Side-chain replacements in a nanobody against a CGGC domain protein

The target is a CGGC domain-containing protein from Eubacteriales: MKIAIVNCLKANGVCTGAACLEAMNRRTKSFAAYEDRDVQLCAFMRCSGCGNMVETDEGMAEKMERLLSMKPDAVHFGKCTEKDGQLCETLRSLKEKLERAGISIVMGTH

The starting nanobody, numbered sequentially like the target rather than by an antibody scheme: QVKLQQSGGGLVQPGGSLRLSCAASESISSFIGTGWYRQAPGNQRELVATITRSGIIIYADSVKGRFTISRDNAKNTVYLQMNNLEPGDTAVYYCNLRRFDEYDRRIPYWGQGTQVTVSS

Here is the predicted structure of the unmutated complex.
């Protein structure tokens, strides 16, 4: 089982990623479906910043291409990617493109 | 080693057109992105256009609607069609291909550069 985690760049000032990694390592929260499976984390990425959409920002587009090349089975979006319970606009296009590539999207990591 | 051979360019009058080509020594589908950059004297190199492996195209605002990036995977060649050229488009144009190595380092490969001059 190959997975990736996507987080918000704004959280980078205080977030170490520890809660996401702990949930993954312990198979809790959104990772509970992987109980009794070998899981490989192939990517842990931040977005390129608010407003830097896949369609218009070279860095964000390159992050998406790198993520696609890893061929994950699923991508988990951390709680920090949500605003008022909704995925932030910057990552919406990324999520859509990953879905069109046949990748499962799981909202929330912990 | 990836080698890039650029062709096209030259002197053109305002409103004219040019087509730049960049042929790679290996498959361009192995790169995560291909594109064109330019550098005018006294300025930093800037993005003109890029096309990603999955087909996302990004243009600099200054060339949008006038320039078209394309690629031919069978010929391992990236193109830049430049229409309605302006004196401000005068620069050395570089093609660029990039990919990640086994250590996850972003490795860019640059062409030799081609001069485009738009006479006023």
């Amino acid at each position: 089982m190959k997975i990736a985690i996507v987080n918000c760049l704004k959280a980078n000032g205080v977030c170490t990623g520890a809660a996401c990694l702990e949930a993954m390592n312990r198979r809790t929260k959104s990772f509970a479906a992987y109980e009794d499976r070998d899981v490989q984390l192939c990517a842990f990425m931040r977005c390129s910043g608010c407003g830097n959409m896949v369609e218009t920002d070279e860095g964000m587009a390159e992050k998406m291409e790198r993520l696609l090349s890893m061929k994950p089975d699923a991508v988990h979006f951390g709680k920090c990617t949500e605003k008022d319970g909704q995925l932030c606009e910057t990552l919406r296009s990324l999520k859509e493109k990953l879905e069109r590539a046949g990748i499962s999207i799981v909202m929330g990591t912990h | 080693q990836v080698k890039l051979q650029q062709s096209g360019g030259g002197l053109v009058q305002p409103g004219g057109s040019l087509r730049l080509s960049c042929a790679a020594s290996e498959s361009i589908s192995s790169f995560i992105g291909t594109g064109w950059y330019r550098q005018a004297p006294g300025n930093q190199r800037e993005l003109v256009a890029t096309i990603t492996r999955s087909g996302i195209i990004i243009y600099a605002d200054s060339v949008k609607g006038r320039f078209t990036i394309s690629r031919d995977n069978a010929k391992n060649t990236v193109y830049l069609q430049m229409n309605n050229l302006e004196p401000g488009d005068t620069a050395v144009y570089y093609c660029n291909l990039r990919r990640f190595d086994e250590y996850d380092r972003r490795i860019p490969y640059w062409g030799q550069g081609t001069q485009v001059t738009v006479s006023s």

All structures and effects on binding here are computed predictions, not measurements.

Round 1 tries Ser54→Phe in the binder's CDR2, and the variant is predicted to bind worse. Ser54 hydrogen-bonds to target Glu65 through both backbone and side chain. Phenylalanine yields no reliable pose, plausibly because a bulky ring cannot replace a small hydroxyl beside a carboxylate. The starting design remains the parent.

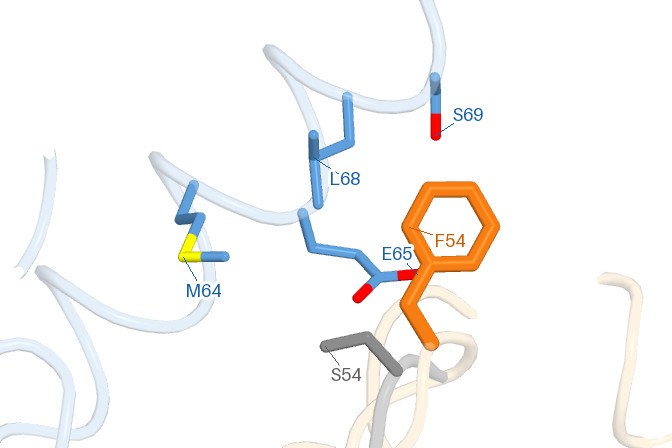
Ser54→Phe near target Met64, Glu65, Leu68 and Ser69, with the old side chain gray, the new one orange and target residues blue. Throughout, dashed lines are the polar contacts of just the one model drawn; the discussion ignores those that don't recur across predictions.

Round 2 pairs Thr52→Met in CDR2 with Asp104→Lys in CDR3, and the way I read the prediction, this is a gain for binding. Binder position 52 gives up its hydrogen bond to target Glu65 but now lies against Ala61 and Glu62 as well as Glu65. Position 104 trades a salt bridge with target Arg66 for a backbone hydrogen bond to it. Binder Ile32 also reaches Arg66, and framework Tyr37 settles against target Glu58. Neither replacement can take sole credit, and both enter the parent.

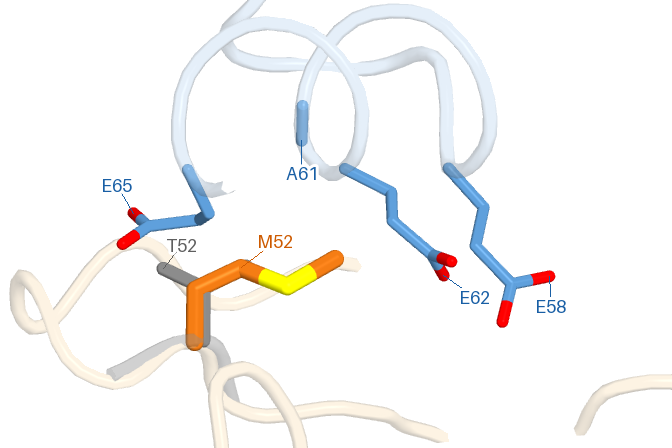
Thr52→Met beside target Glu58, Ala61, Glu62 and Glu65.

Round 3 combines Ile32→Tyr in CDR1, Met52→Thr and Phe100→Leu in CDR3. The predicted outcome is a large loss of affinity. In the parent, these residues cover the target helix from Ala61 to Arg66. The variant has no dependable pose, so contacts cannot identify the cause, and the parent stays.

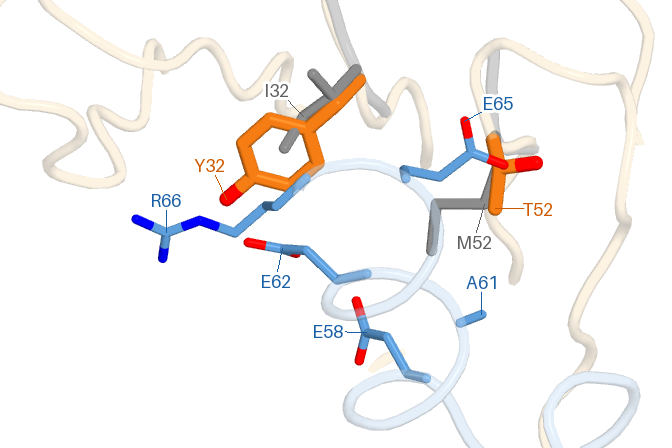
Met52→Thr and Ile32→Tyr overlaid on the parent's pose, near target Glu62, Glu65 and Arg66.

Should round 4's Ser54→Asn be adopted, the target is expected to be held more weakly. Asparagine can donate hydrogen bonds, yet the model cannot place this variant with confidence. Since phenylalanine also fares worse, I infer that the fit to target Glu65 depends on serine's size and geometry. Ser54 stays.

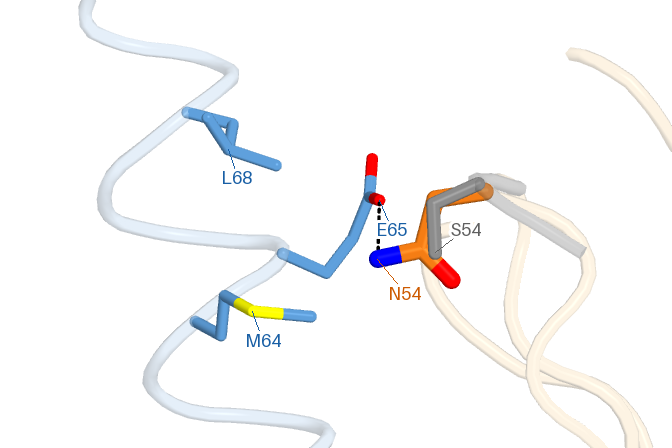
Ser54→Asn near target Met64, Glu65 and Leu68.

Here's the takeaway for round 5, Arg98→Ala in CDR3: predicted binding deteriorates sharply. Binder Arg98 forms salt bridges with target Glu58 and Glu62, and alanine has neither the charge nor the reach for them. No trustworthy pose remains, which suggests that this arginine anchors the complex. The parent keeps it.

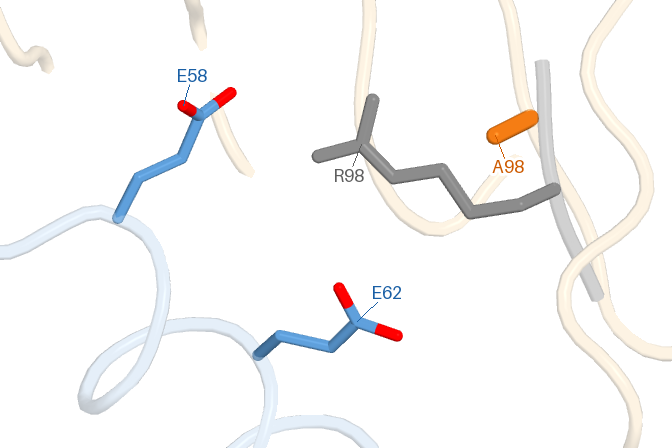
Arg98→Ala opposite target Glu58 and Glu62.

Round 6, Ile56→Ala in CDR2: a worse binder, by prediction. Isoleucine rests against target Met64 and Lys97, whereas alanine makes no lasting contact, probably because it is too short. A new contact between binder Ile32 and target Glu65 does not compensate, and Ile56 stays.

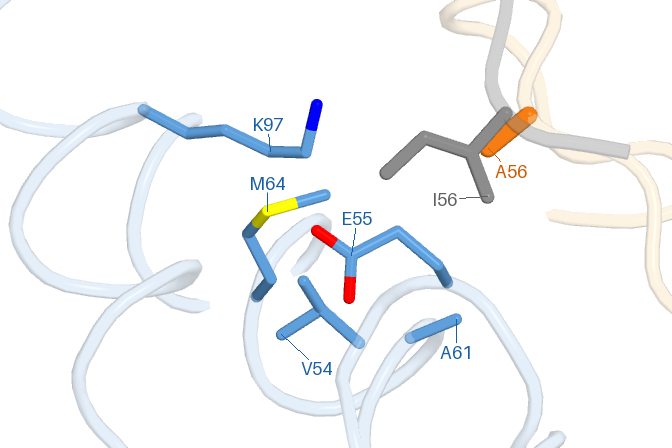
Ile56→Ala near target Val54, Met64 and Lys97.

Round 7's variant, with Ile32→Tyr, Gly33→Met and Phe100→Leu, is predicted to bind better. Tyr32 keeps isoleucine's contacts with target Glu62 and Arg66, extends to Glu65 and adds a hydrogen bond to Glu62. In CDR1, Met33 lies against target Glu58 and Glu62, where glycine had no steady contact. Leu100 takes over phenylalanine's contact with Arg66.

Elsewhere, binder Arg98 nestles against Glu62, and Lys104 exchanges its backbone bond to Arg66 for contact with target Met70. Binder Thr50 and Met52 lose their packing with Glu58 and Glu62, respectively. All three replacements enter the parent. Tyr32 and Leu100 also appeared in round 3, so their value seems to depend on position 33, position 52 or both.

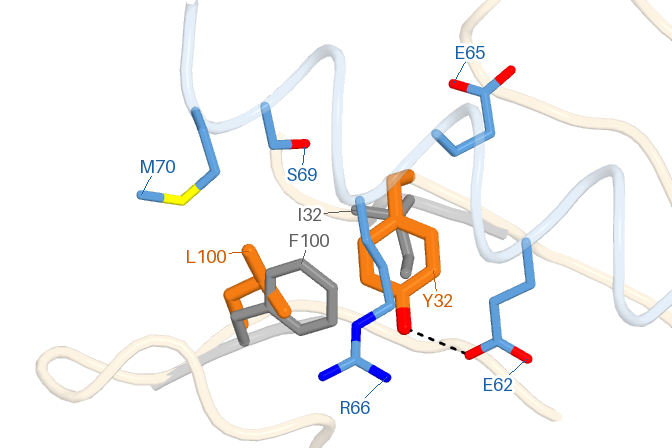
Ile32→Tyr and Phe100→Leu near target Glu62, Glu65, Arg66 and Met70.

Round 8 brings Tyr32→Arg, Leu100→Ile and, in CDR3, Arg106→Tyr, which I read as a heavy predicted loss for binding. The parent's Arg106 forms a salt bridge with target Glu62, though it also sits close to the like charge of Arg66. The variant removes both that bridge and the Tyr32 ring, and reshapes another contact with Arg66. With no credible pose to separate these effects, the parent stays.

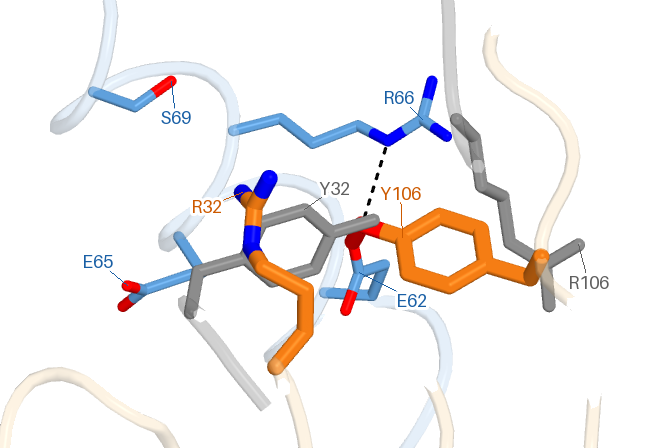
Tyr32→Arg and Arg106→Tyr near target Glu62, Glu65 and Arg66.

For round 9, Leu100→Met, the predicted outcome is a steep drop in affinity. Methionine still touches target Arg66, binder Lys104 regains its backbone bond there, and binder Ile58 loses contact with target Asp57. These modest shifts do not explain so large a loss. Leu100 stays.

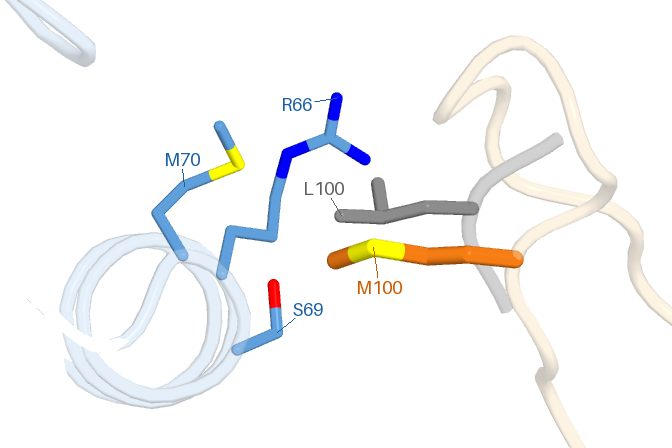
Leu100→Met beside target Arg66, Ser69 and Met70.

Should round 10's Tyr32→Lys, Ile58→Val and Arg106→Ile be adopted, the target is expected to be held far more weakly. In the parent, CDR2's Ile58 lies along the target loop of Glu55, Thr56 and Asp57. Shortening it while removing the tyrosine ring and the Arg106 salt bridge leaves no convincing pose. Lysine's charge, attractive in principle for nearby glutamates, does not rescue the set, and the parent stays.

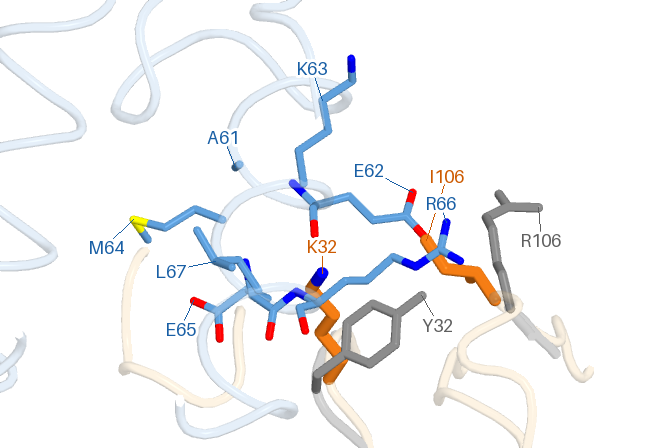
Tyr32→Lys and Arg106→Ile overlaid on the parent's pose, near target Glu62, Glu65 and Arg66.

The takeaway for round 11, Arg53→Ile in CDR2 with Arg106→Tyr, is that modelled binding deteriorates. Binder position 53 only grazes the target with either residue. Tyr106 merely brushes target Glu62 and Arg66, and binder Arg98 loses its packing against Glu62. The missing Arg106 salt bridge is my main suspect, although the pair cannot be separated. Neither is kept.

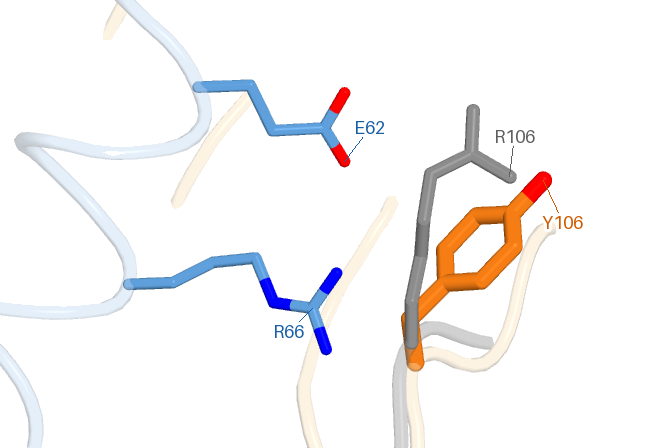
Arg106→Tyr beside target Glu62 and Arg66.

Round 12, Thr50→Ile and Ile57→Val in CDR2 with Arg106→Leu: a much worse binder, computationally. Binder Thr50 and Ile57 only skim target Glu58 and Glu55, respectively, while leucine cannot pair with Glu62 as arginine does. That points tentatively to position 106, but the pose is too uncertain to check. The parent stays.

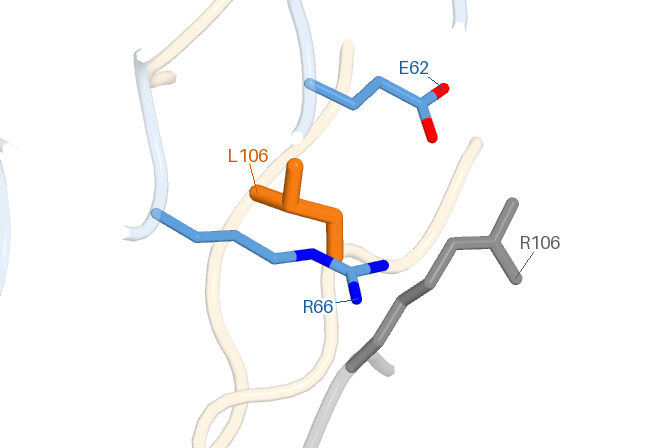
Arg106→Leu near target Glu62 and Arg66.

Round 13's variant, with Ser54→Phe, Lys104→Ile and Arg105→Tyr, is predicted to bind far worse. In the parent's CDR3, Lys104 touches target Met70 and Arg105 hardly reaches Arg66. No reliable pose emerges, but Ser54→Phe did that alone in round 1, so this says little about the CDR3 replacements. None is kept.

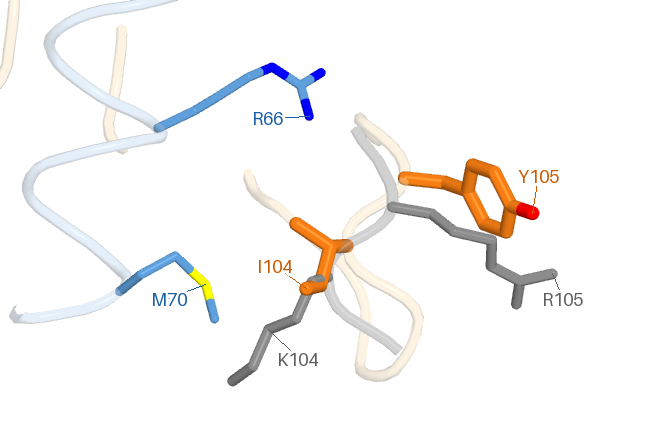
Lys104→Ile and Arg105→Tyr near target Arg66 and Met70.

Round 14 makes Arg98→Tyr, Arg105→Trp and Arg106→Gln, and as I see it, the prediction is a major loss for binding. Three positive charges leave CDR3, including those paired with target Glu58 and Glu62. The model finds no secure placement, consistent with neutral side chains being poor substitutes opposite this acidic patch. The parent stays.

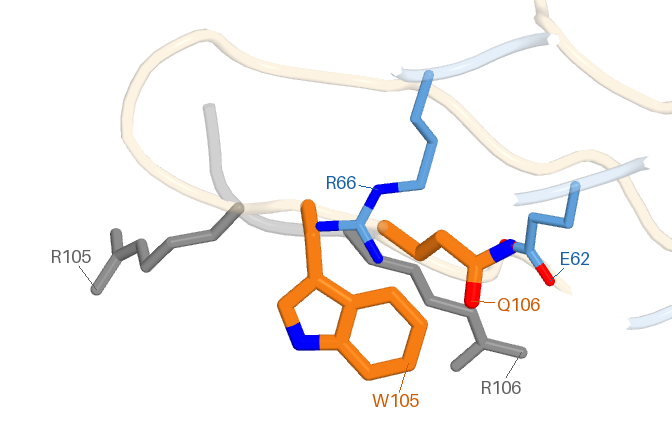
Arg105→Trp and Arg106→Gln overlaid on the parent's pose, near target Glu62 and Arg66.

For round 15, Ile58→Val alone, the predicted outcome is a loss of affinity. Valine keeps target Thr56 and picks up Glu58, but lets go of Glu55 and Asp57. Isoleucine's extra carbon apparently helps it span this loop, and it stays.

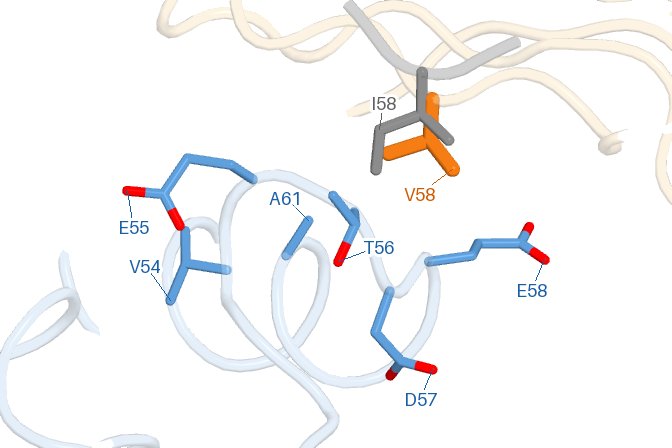
Ile58→Val against target Glu55, Thr56, Asp57 and Glu58.

Should round 16's Ser54→Asn and Ile58→Val be adopted, the expected hold on the target is much weaker. Each has already fared worse alone, and together they give no dependable pose. Disturbing CDR2's grip on both target Glu65 and the Glu55–Asp57 loop probably compounds the damage. The parent stays.

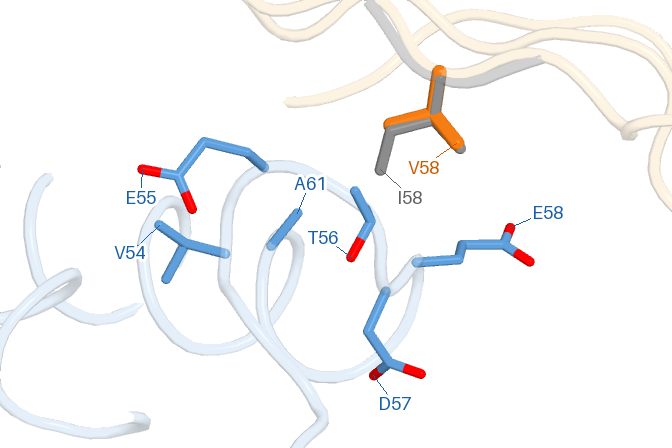
Ile58→Val overlaid on the parent's pose, near target Glu55, Thr56 and Asp57.

Here's the takeaway for round 17, Met33→Lys, Arg53→Lys and Ile58→Gln: predicted binding deteriorates greatly. Position 53 keeps its charge, but hydrophobic residues facing target Glu58, Glu62 and the Glu55–Asp57 loop become charged or polar. Those spots may need nonpolar packing despite their acidity, though without a credible pose that is a guess. The parent stays.

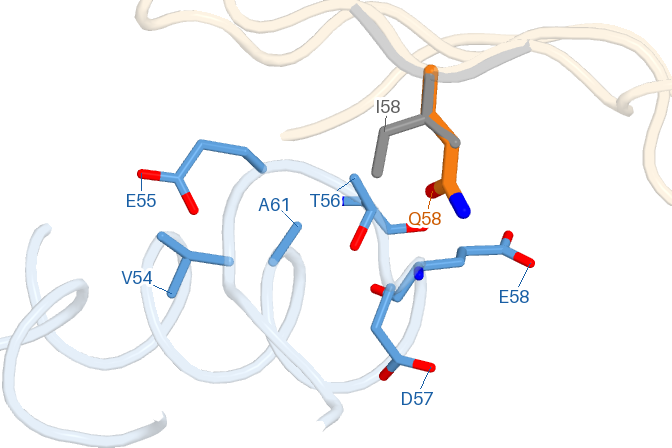
Ile58→Gln overlaid on the parent's pose, near target Glu55, Thr56 and Asp57.

Round 18, Met52→Thr: a better binder, by prediction. Threonine gives up target Ala61 but still touches Glu65 and restores the hydrogen bond to it, while binder Arg53 gains a hydrogen bond to target Ser69. This variant becomes the parent. It differs from round 3's only in having Met33 instead of glycine, so Met33 is decisive in this combination, perhaps by filling space beside Glu58 and Glu62.

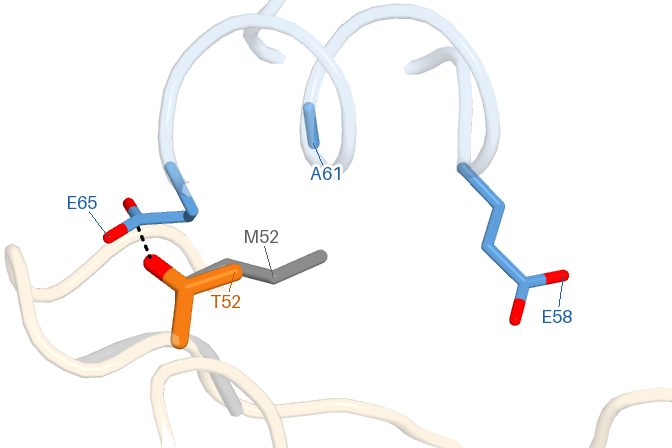
Met52→Thr near target Glu58, Ala61 and Glu65.

Round 19's variant, with Tyr32→Phe, Met33→Tyr and Ile57→Thr, is predicted to bind much worse. Phe32 keeps the ring contacts but has no hydroxyl for target Glu62. Tyr33 gains a hydrogen bond to Glu58 yet loses Glu62, and position 57 still only skims Glu55. Binder Tyr37, Arg98 and Leu100 lose their packing against Glu58, Glu62 and Arg66, respectively. A new hydrogen bond seemingly cannot offset this wider loosening, and the parent stays.

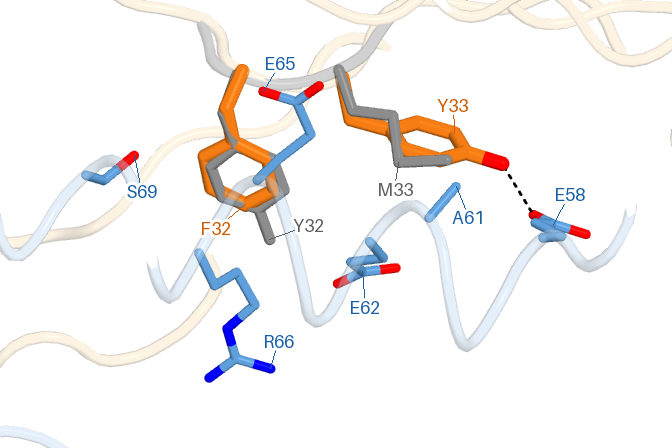
Tyr32→Phe and Met33→Tyr near target Glu58, Glu62, Glu65 and Arg66.

The best design overall is round 18's, which differs from the start by Ile32→Tyr, Gly33→Met, Phe100→Leu and Asp104→Lys. It is predicted to bind far better than the start, with moderate confidence in the modelled interface.

Its sequence is: QVKLQQSGGGLVQPGGSLRLSCAASESISSFYMTGWYRQAPGNQRELVATITRSGIIIYADSVKGRFTISRDNAKNTVYLQMNNLEPGDTAVYYCNLRRLDEYKRRIPYWGQGTQVTVSS

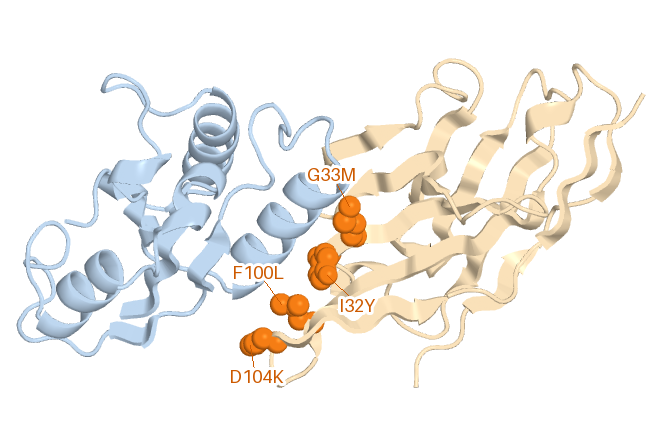
The final complex, with the target pale blue, the binder pale orange and side chains that differ from the start as orange spheres.

The predictions favor a binder that meets the target's helical Glu58, Glu62 and Glu65 with both polar partners and close packing. They want arginine at binder position 98 for Glu58 and Glu62, and probably at 106 for Glu62, although 106 was never changed alone. Small hydroxyl residues at 52 and 54 suit Glu65. Tyr32 supplies a ring and a hydrogen bond to Glu62, with flexible, nonpolar Met33 alongside, while the unvaried framework residues Tyr37 and Leu47 meet Glu58.

Around that core, the predictions favor isoleucine at 56 for target Met64 and Lys97, isoleucine at 58 for the Glu55–Asp57 loop, and leucine over methionine at 100 for Arg66. Lys104 against Met70 and Arg53 bonded to Ser69 have less direct support. They argue against enlarging Ser54, shortening Ile56 or Ile58, and neutralizing Arg98 or Arg106. Nor does the acidic surface seem to welcome positive charge everywhere, since every combination placing it at 32 or 33 is predicted to bind far worse.